# Designing a minibinder against the Marfavirus baseplate hub distal subunit

Target sequence, possibly a single domain of the subunit: MNLNVILPIKKITIDGIEISLPKLGLKHHNLMKEVKMPDENLAILLDSIKPGLDAVQSDIVLLQLLAFNGKIKEEVEKDGFTYRLSDVYGCRILTHRLNGQEYKFNAPERFSKFGSADAILDKYFSSVDGRTEKPDFMKLPAFVIKWVDGIVNTVAIPGPNGPIKGIGNIIRLFE

Starting minibinder, 72 residues: EYYSIEIDDDGKITITKLDVDLDEVLKEAATSYSRFSLLYDEKDDTLYLVQSHIILSKDGEIKTYNRPFKLN

This is the structural model for those sequences.
């Protein structure tokens, strides 16, 4: 006979996918006791909530899960501007133009580990005008290194001085 | 506020508080990103979400600044 307490849930919809957010409780503590790979623990938790989420969806769900569990706020005011967690959006930029050429990159899988900025550009490079030969990114203008921001950051929130990019910066904002 | 978290070969966790202003560090970074991990401390039956800010300086040095959130 199951003696577990039924905990409240919050239903949200992301990209037409219905997700039921739980309160974190004994079930989730027990799930984590069996997992010894910290890098995999978050993926296992999120898959217990909804399998098959991509990187952007996973980060939005993580933010909403933290808010439903009281670890971050849903709304904050800073310098006269009100930020709402519901305004978080997917912010990847994987296509860039330089000198009449179009550079394309692949999206990282969720929770990927990243090395140096030039290693990121090399690893996720897809094509230049459809050609797959990797350029020497170190010979391109220095601002190209900032293309990594569109590769590594999944989500952003609008702000009065432009968007705040990165789930980590958003969490810091909503504490 | 921010911590260095080290796990030795025996699985012992050492947490050291860092005196850092992350906003200032982020201003000087060539790039940065965050990773997240769940860390279960069996001693205290405590689940932590650990936010790791990974900073690549302009001279190529990589530094990690961790912030635990207690989930229970």
């Amino acid at each position: 006979m199951n003696l577990n307490v039924i905990l409240p849930i919050k239903k949200i919809t992301i990209d037409g996918i219905e997700i039921s957010l739980p309160k974190l409780g004994l079930k989730h503590h027990n799930l984590m006791k069996e997992v010894k790979m910290p890098d995999e623990n978050l993926a296992i938790l999120l898959d217990s909530i909804k399998p098959g989420l991509d990187a952007v969806q996973s980060d939005i769900v993580l933010l909403q899960l933290l808010a439903f569990n009281g670890k971050i706020k849903e709304e904050v005011e800073k310098d006269g501007f009100t930020y709402r967690l519901s305004d978080v959006y997917g912010c990847r930029i994987l296509t860039h133009r330089l000198n009449g050429q179009e550079y394309k990159f692949n999206a990282p899988e969720r929770f990927s580990k990243f090395g140096s900025a030039d290693a990121i550009l090399d690893k996720y490079f897809s094509s230049v005008d459809g050609r797959t030969e990797k350029p020497d990114f170190m010979k391109l203008p220095a601002f190209v290194i900032k293309w990594v921001d569109g590769i590594v950051n999944t989500v952003a929130i609008p702000g009065p001085n432009g968007p705040i990019k990165g789930i980590g910066n958003i969490i810091r904002l909503f504490e | 506020e921010y911590y260095s978290i080290e796990i030795d070969d025996d699985g012992k966790i050492t947490i050291t508080k860092l005196d850092v202003d992350l906003d200032e560090v982020l201003k000087e970074a060539a790039t940065s990103y965050s990773r997240f991990s769940l860390l279960y401390d069996e001693k205290d039956d405590t689940l932590y979400l650990v936010q790791s800010h990974i900073i690549l300086s302009k001279d190529g040095e990589i530094k990690t600044y961790n912030r635990p959130f207690k989930l229970n």

The site was built from helices and loops. Its hydrophobic centre included target Met32, Leu42, Leu62, Ile167 and Ile171, and its rim included His29, Lys71, Phe114, Arg172 and Glu175. The binder approached mainly through strands 3, 4 and 5, with help from its helix.

All structures and effects below came from comparing predicted interfaces, and none was measured. Each step mutated the parent sequence, meaning the best design up to that point.

## The central strands

Step 1 changed phenylalanine 36 to tyrosine and arginine 67 to phenylalanine. Introducing the pair lowered predicted binding, and the parent sequence was kept. Binder Phe36, on strand 3, had rested against target Leu62, Ile167 and Ile171, while Arg67, on strand 5, formed a salt bridge with target Glu175. The variant could not be placed reliably. Burying a hydroxyl and removing a charge pair were both plausible causes.

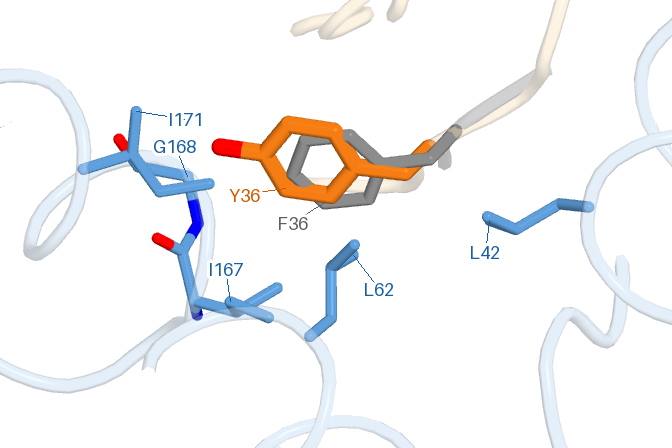
Phenylalanine 36 to tyrosine near target Leu62, Ile167 and Ile171, with the old side chain gray, the new one orange and target residues blue. Throughout, dashed lines are the polar contacts of just the one model drawn; the discussion ignores those that don't recur across predictions.

Step 2 changed phenylalanine 36 to leucine and histidine 53 to phenylalanine. This variant's predicted affinity rose far above that of the parent sequence, which it replaced. Binder Leu36 still met target Ile167 and Ile171. On strand 4, Phe53 retained the histidine's contacts with target Gly168 and Arg172 and added Asn169, while binder Ser34 gained hydrogen bonds to the target backbone at Ile167 and Gly168. A smaller side chain at 36 and a less polar ring at 53 may have seated the strands better, though neither was tested alone.

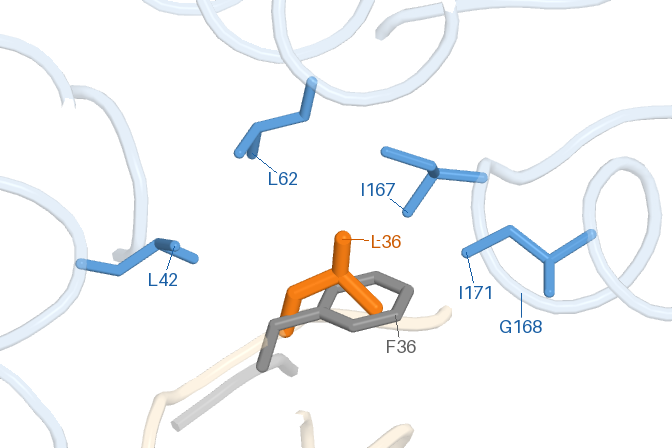
Phenylalanine 36 to leucine, with target Leu42, Leu62, Ile167 and Ile171.

Step 3 combined serine 34 to asparagine, serine 37 to leucine, aspartate 45 to tyrosine and arginine 67 to tyrosine. For this set, the model expected binding to fall sharply, and it was discarded. No dependable complex emerged. The larger side chains may have disrupted binder Ser34's hydrogen bonds, Ser37's fit against target Pro38, or the salt bridges from Asp45 and Arg67 to target Lys33 and Glu175.

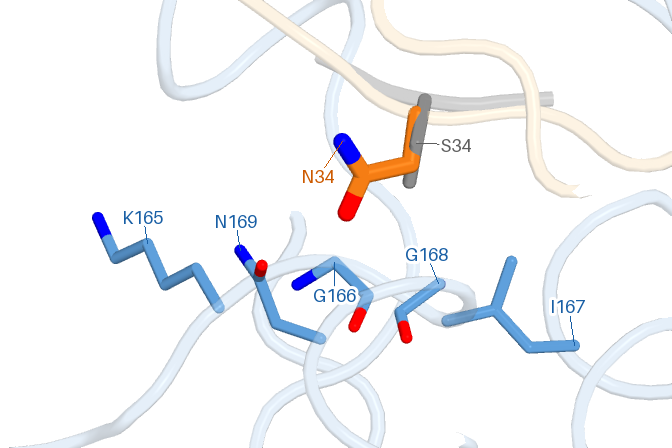
Serine 34 to asparagine beside target Ile167, Gly168 and Asn169.

Step 4 changed leucine 36 to tyrosine, leucine 38 to tryptophan, aspartate 45 to tryptophan and phenylalanine 53 to glutamate. As a result, much predicted affinity was lost, and the parent sequence stood. Binder Leu38 had nestled among target Met32, Asn41, Leu42 and Leu45, where tryptophan may have been too bulky. The binding mode became uncertain, as in the earlier Tyr36 variant, but no single mutation could be blamed.

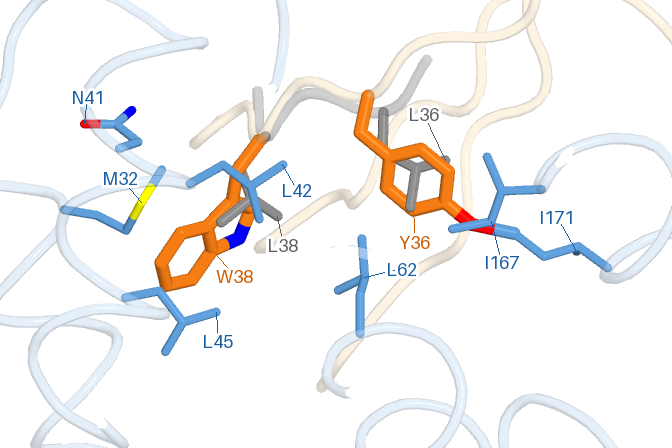
Leucine 38 to tryptophan and leucine 36 to tyrosine among target Met32, Leu42, Leu62 and Ile171.

## The binder's C-terminal strand

Step 5 changed asparagine 72 to serine. Introducing this mutation raised predicted binding, and it was carried forward. The binder's terminal residue kept its hydrogen bond to target His29 and now also packed against it, suggesting that the shorter side chain fitted more closely. Binder Asp45 traded its salt bridge with target Lys33 for a hydrogen bond to His29, and binder Tyr40 and Leu71 gained contact with target Met32 and Leu24, respectively.

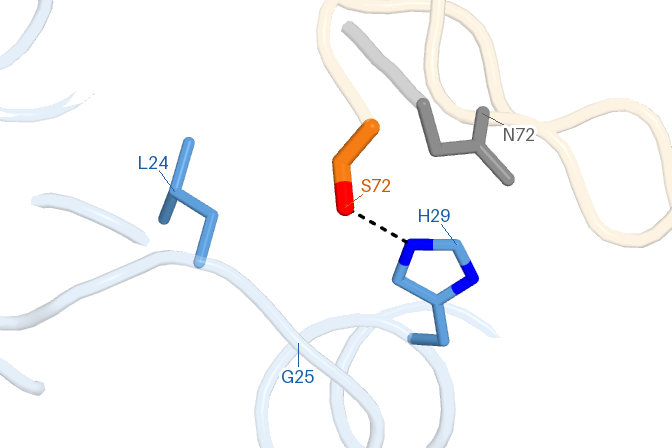
Asparagine 72 to serine, with target Leu24, Gly25 and His29.

Step 6 changed arginine 67 to lysine. The variant's computed affinity stayed about level with the parent sequence, which was retained. Binder Lys67 preserved the salt bridge to target Glu175, implying that either positive side chain could serve.

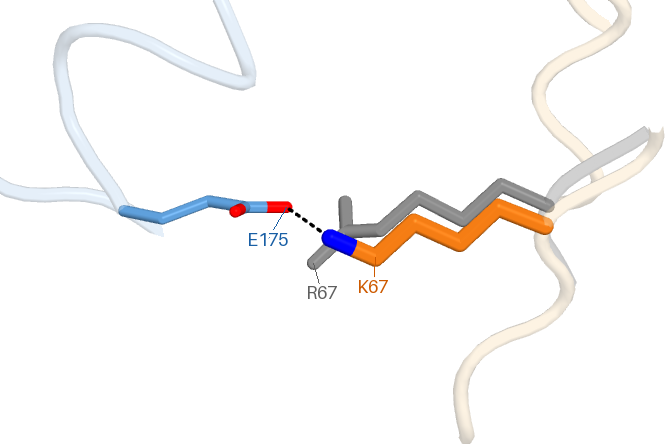
Arginine 67 to lysine opposite target Glu175.

Step 7 combined aspartate 23 to glutamate, threonine 31 to asparagine, arginine 35 to isoleucine and leucine 71 to glycine. The model expected binding to fall steeply, so none was kept. Binder Asp23, in the helix, had paired with target Arg172, Arg35 had lain against target Lys113, and Leu71 against target Leu24. Binder Thr31 had only grazed the surface. Glycine cannot supply leucine's packing, but without a credible complex the cause remained open.

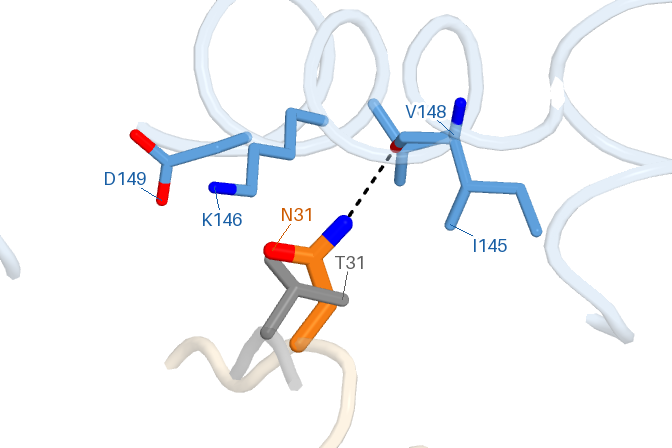
Threonine 31 to asparagine near target Ile145 and Asp149.

## The surfaces around target Arg172 and Phe114

Step 8 changed alanine 30 to lysine, threonine 31 to serine, glutamine 51 to leucine and phenylalanine 53 to histidine. Predicted affinity was lost as a result, and the set was dropped. Binder residues 30 and 31 gave up only marginal contacts, while position 51 shifted from target Ile171 to Gly168 and Arg172. Binder His53 scarcely reached that arginine, and Leu22 no longer packed against it. Poorer cover of target Arg172 by these residues was a possible explanation.

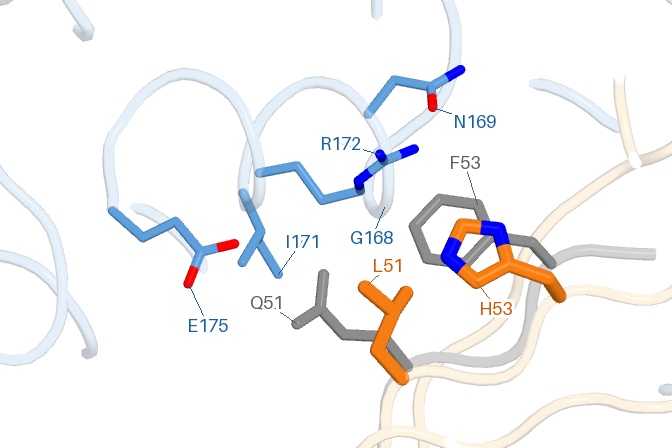
Glutamine 51 to leucine and phenylalanine 53 to histidine, with target Gly168, Ile171 and Arg172.

Step 9 changed aspartate 23 to tyrosine, threonine 31 to tryptophan, tyrosine 33 to tryptophan and arginine 67 to histidine. Introducing them greatly lowered modelled binding, leaving the parent sequence in place. The salt bridges to target Arg172 and Glu175 disappeared. Binder Trp33 still touched target Phe114 but lacked tyrosine's hydrogen bond to its backbone. New packing, including binder Trp31 against target Val148, apparently could not repay these polar losses.

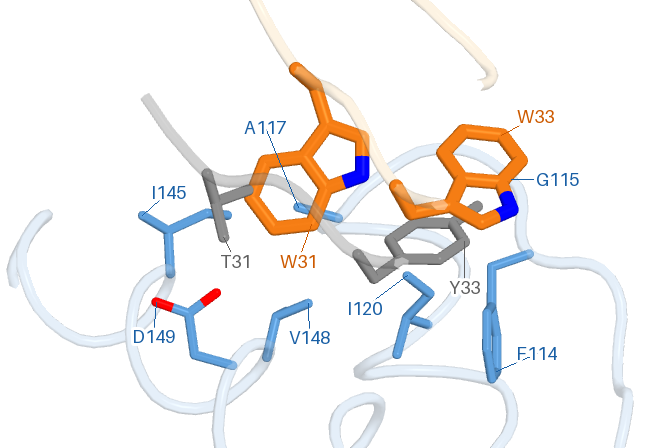
Tyrosine 33 to tryptophan and threonine 31 to tryptophan near target Phe114, Gly115 and Val148.

Step 10 combined serine 32 to asparagine, leucine 36 to methionine, leucine 56 to glutamine and leucine 71 to glutamine. The variant's predicted affinity sank far below that of the parent sequence, and it was set aside. Binder Met36 reached target Leu62 and Gln56 bonded to the backbone of target Ala117, but position 32 lost its backbone hydrogen bond to target Asn153. Binder Gln71 only brushed target Leu24, and Ser72 let go of target His29, so a loosened terminus may have contributed.

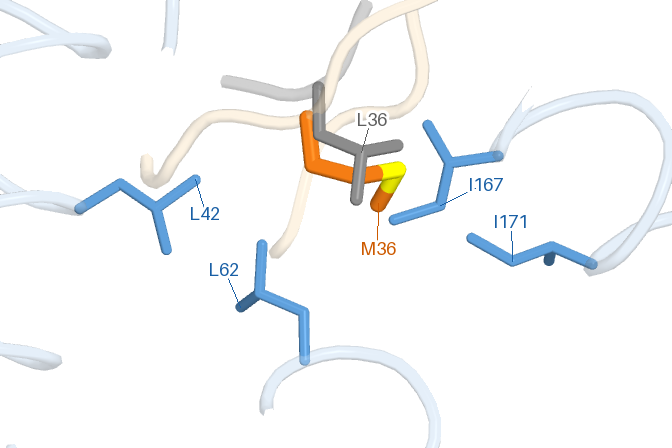
Leucine 36 to methionine among target Leu42, Leu62, Ile167 and Ile171.

## The region of target His29, Met32 and Lys71

Step 11 changed lysine 70 to arginine. For this mutation, the model expected binding to hold, and the parent sequence was unchanged. Either residue on strand 5 merely skimmed target Lys71, so the exchange probably had little to act on.

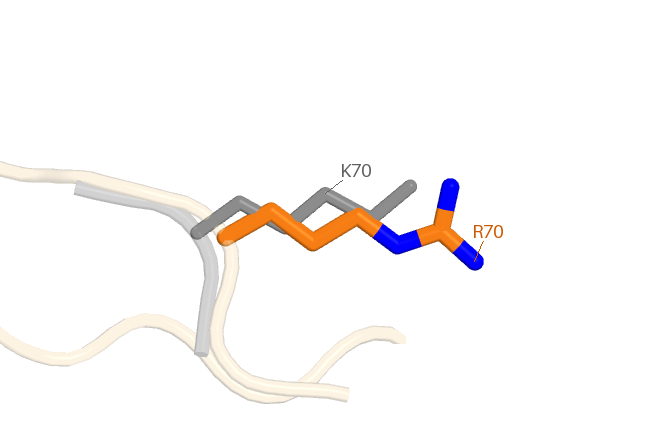
Lysine 70 to arginine, with no target residue close enough to draw.

Step 12 changed leucine 38 to methionine, threonine 46 to serine, glutamine 51 to leucine and arginine 67 to lysine. The result was a large gain in predicted affinity, and all four entered the parent sequence. Binder Met38 occupied leucine's pocket among target Met32, Asn41, Leu42 and Leu45, with a main-chain hydrogen bond to target Pro38. Binder Leu51 covered target Gly168 as well as Ile171, Lys67 added packing to its salt bridge with target Glu175, and Ser46 stayed peripheral.

Flexible methionine and nonpolar leucine may have improved the hydrophobic fit. However, Lys67 had been neutral alone and Leu51 had appeared in a losing set, so the credit belonged to the combination.

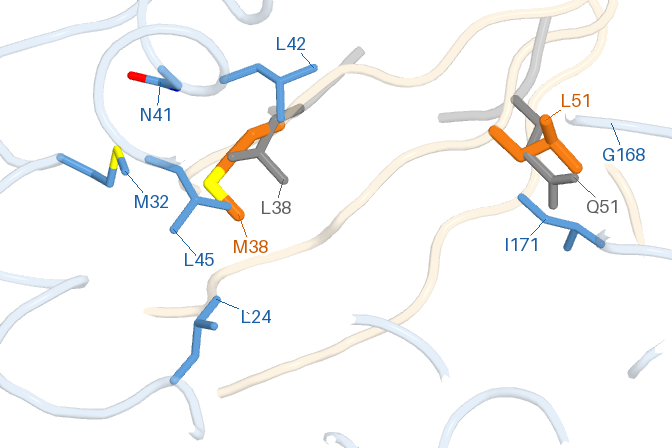
Leucine 38 to methionine and glutamine 51 to leucine, with target Met32, Leu42, Gly168 and Ile171.

Step 13 changed lysine 70 to glutamate. Introducing the opposite charge left predicted binding essentially intact, and the mutation was not adopted. This binder position bonded to target Lys71 through its own backbone, which probably explained why lysine, arginine and glutamate fared alike.

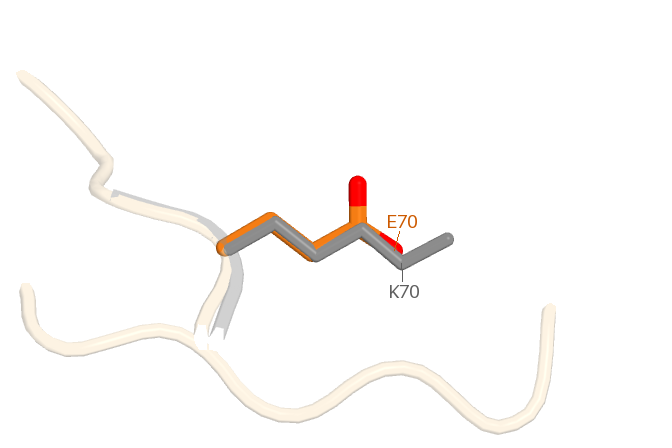
Lysine 70 to glutamate, with no target residue near enough to show.

Step 14 combined aspartate 10 to glutamine, leucine 26 to asparagine, aspartate 45 to proline and leucine 47 to methionine. The variant's modelled affinity dropped far below that of the parent sequence, which was kept. On strand 4, Met47 preserved leucine's contacts, but Pro45 lost aspartate's hydrogen bonds to target His29. Proline has neither a backbone NH nor a polar side chain, making it a reasonable suspect. Binder positions 10 and 26 lost only faint contacts, although Asn26 might also have unsettled the helix.

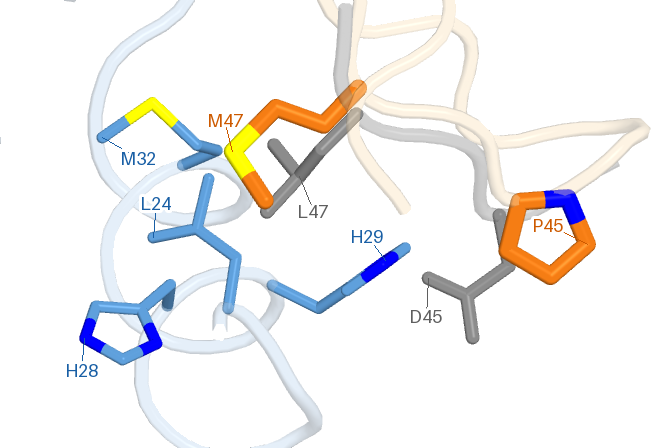
Leucine 47 to methionine and aspartate 45 to proline beside target His28, His29 and Met32.

## The charged rim and hydrophobic centre

Step 15 changed leucine 22 to isoleucine and lysine 67 to aspartate. For this pair, the model expected binding to fall heavily, and neither was retained. Binder Asp67 put a negative charge beside target Glu175, replacing a salt bridge with likely repulsion. Binder Ile22 also made less contact with target Arg172 and may have shared the responsibility.

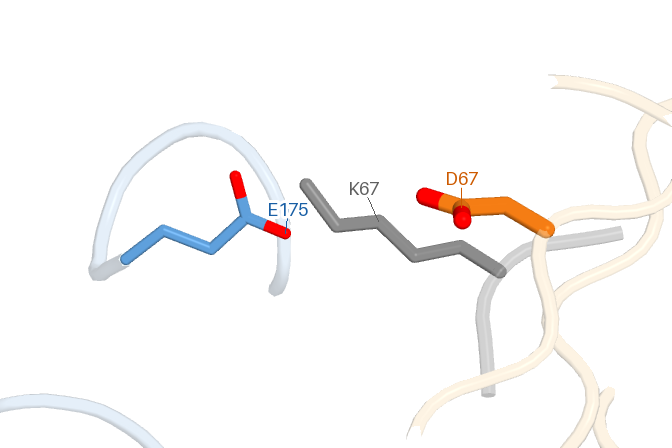
Lysine 67 to aspartate opposite target Glu175.

Step 16 changed glutamate 42 to lysine. Predicted affinity was neither clearly gained nor lost, so the parent sequence remained. This binder loop position had no stable partner, and lysine only grazed target Lys33, probably too loosely for its charge to matter.

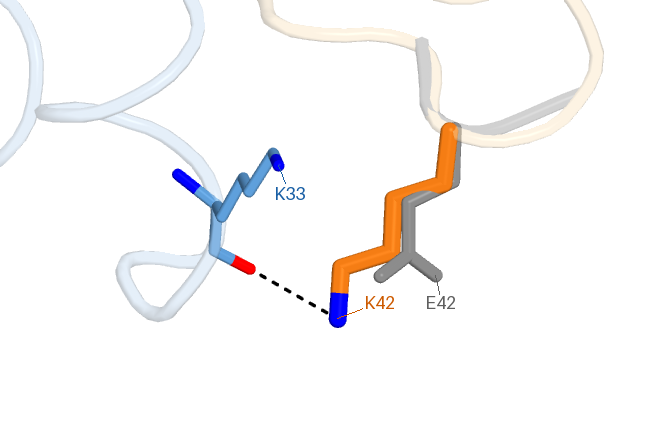
Glutamate 42 to lysine near target Lys33.

Step 17 changed leucine 51 to phenylalanine. Introducing this single mutation sharply lowered predicted binding, and it was rejected. The ring kept contact with target Ile171 but exchanged Gly168 for Arg172. Along the same strand, binder Leu47 and Leu49 lost their packing against target His28 and Leu62, respectively. The larger, rigid side chain may therefore have displaced strand 4.

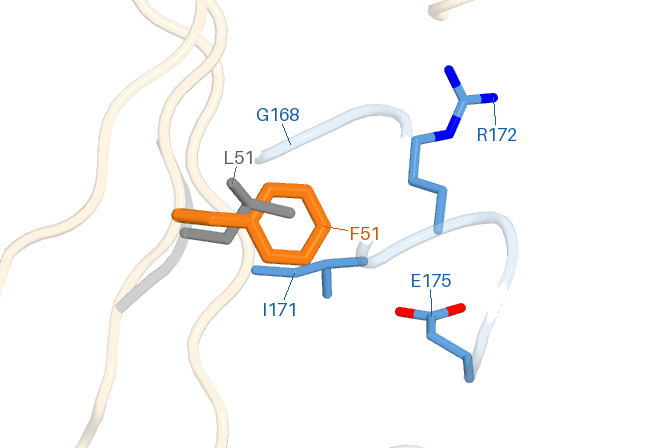
Leucine 51 to phenylalanine, with target Gly168, Ile171 and Arg172.

Step 18 combined tyrosine 33 to phenylalanine, serine 37 to isoleucine, leucine 49 to lysine and leucine 71 to methionine. The variant's expected affinity sank far below that of the parent sequence, and it was discarded. Its position on the target was unresolved, so explanations were tentative. Binder Phe33 lacked the hydroxyl that had bonded to the backbone of target Phe114, and Lys49 brought a charge to a position facing target Leu62 and Leu66.

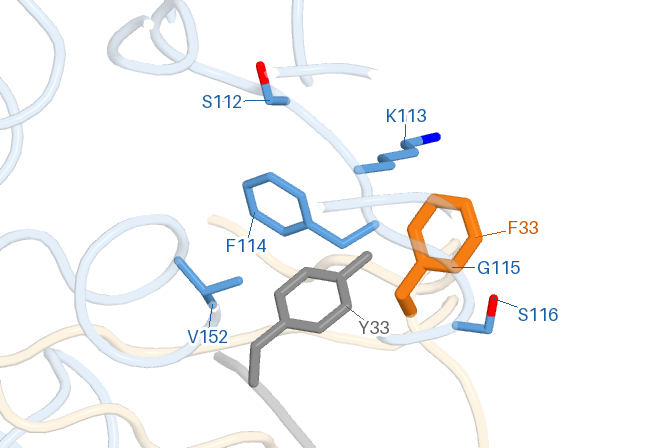
Tyrosine 33 to phenylalanine, superimposed on the parent's pose, near target Lys113, Phe114 and Val152.

## What the target wants from a binder

The best design came from step 12 and was predicted to bind far better than the start, with a confidently modelled interface. It carried the new residues Leu36, Met38, Ser46, Leu51, Phe53, Lys67 and Ser72.

Final sequence: EYYSIEIDDDGKITITKLDVDLDEVLKEAATSYSRLSMLYDEKDDSLYLVLSFIILSKDGEIKTYNKPFKLS

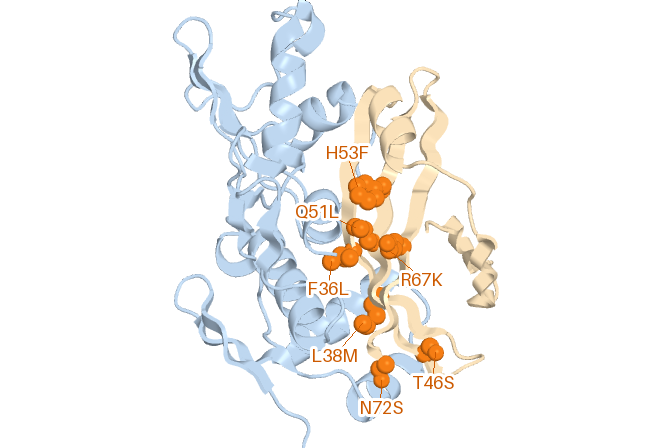
The final complex, with the target pale blue, the binder pale orange and side chains that differ from the start as orange spheres.

The predictions favored a sheet presenting medium-sized nonpolar side chains to the target's hydrophobic centre: binder Leu36, Met38, Leu47, Leu49 and Leu51. Aromatic rings suited its edges, with binder Phe53 over target Gly168 and Arg172, and Tyr33 bonding to the backbone of target Phe114.

At the rim, they favored an acidic residue at binder position 23 for target Arg172, lysine or arginine at 67 for target Glu175, and leucine at 71 for target Leu24. Binder Asp45 and the small, polar Ser72 engaged target His29. Binder positions 42 and 70 tolerated charge reversal.

The clearest substitution to avoid was phenylalanine at binder position 51. On the weaker evidence of combined mutations, the predictions also disfavored tyrosine at 36, tryptophan at 38, proline at 45, a charge at 49 or 53, and loss of the salt bridges at 23 and 67.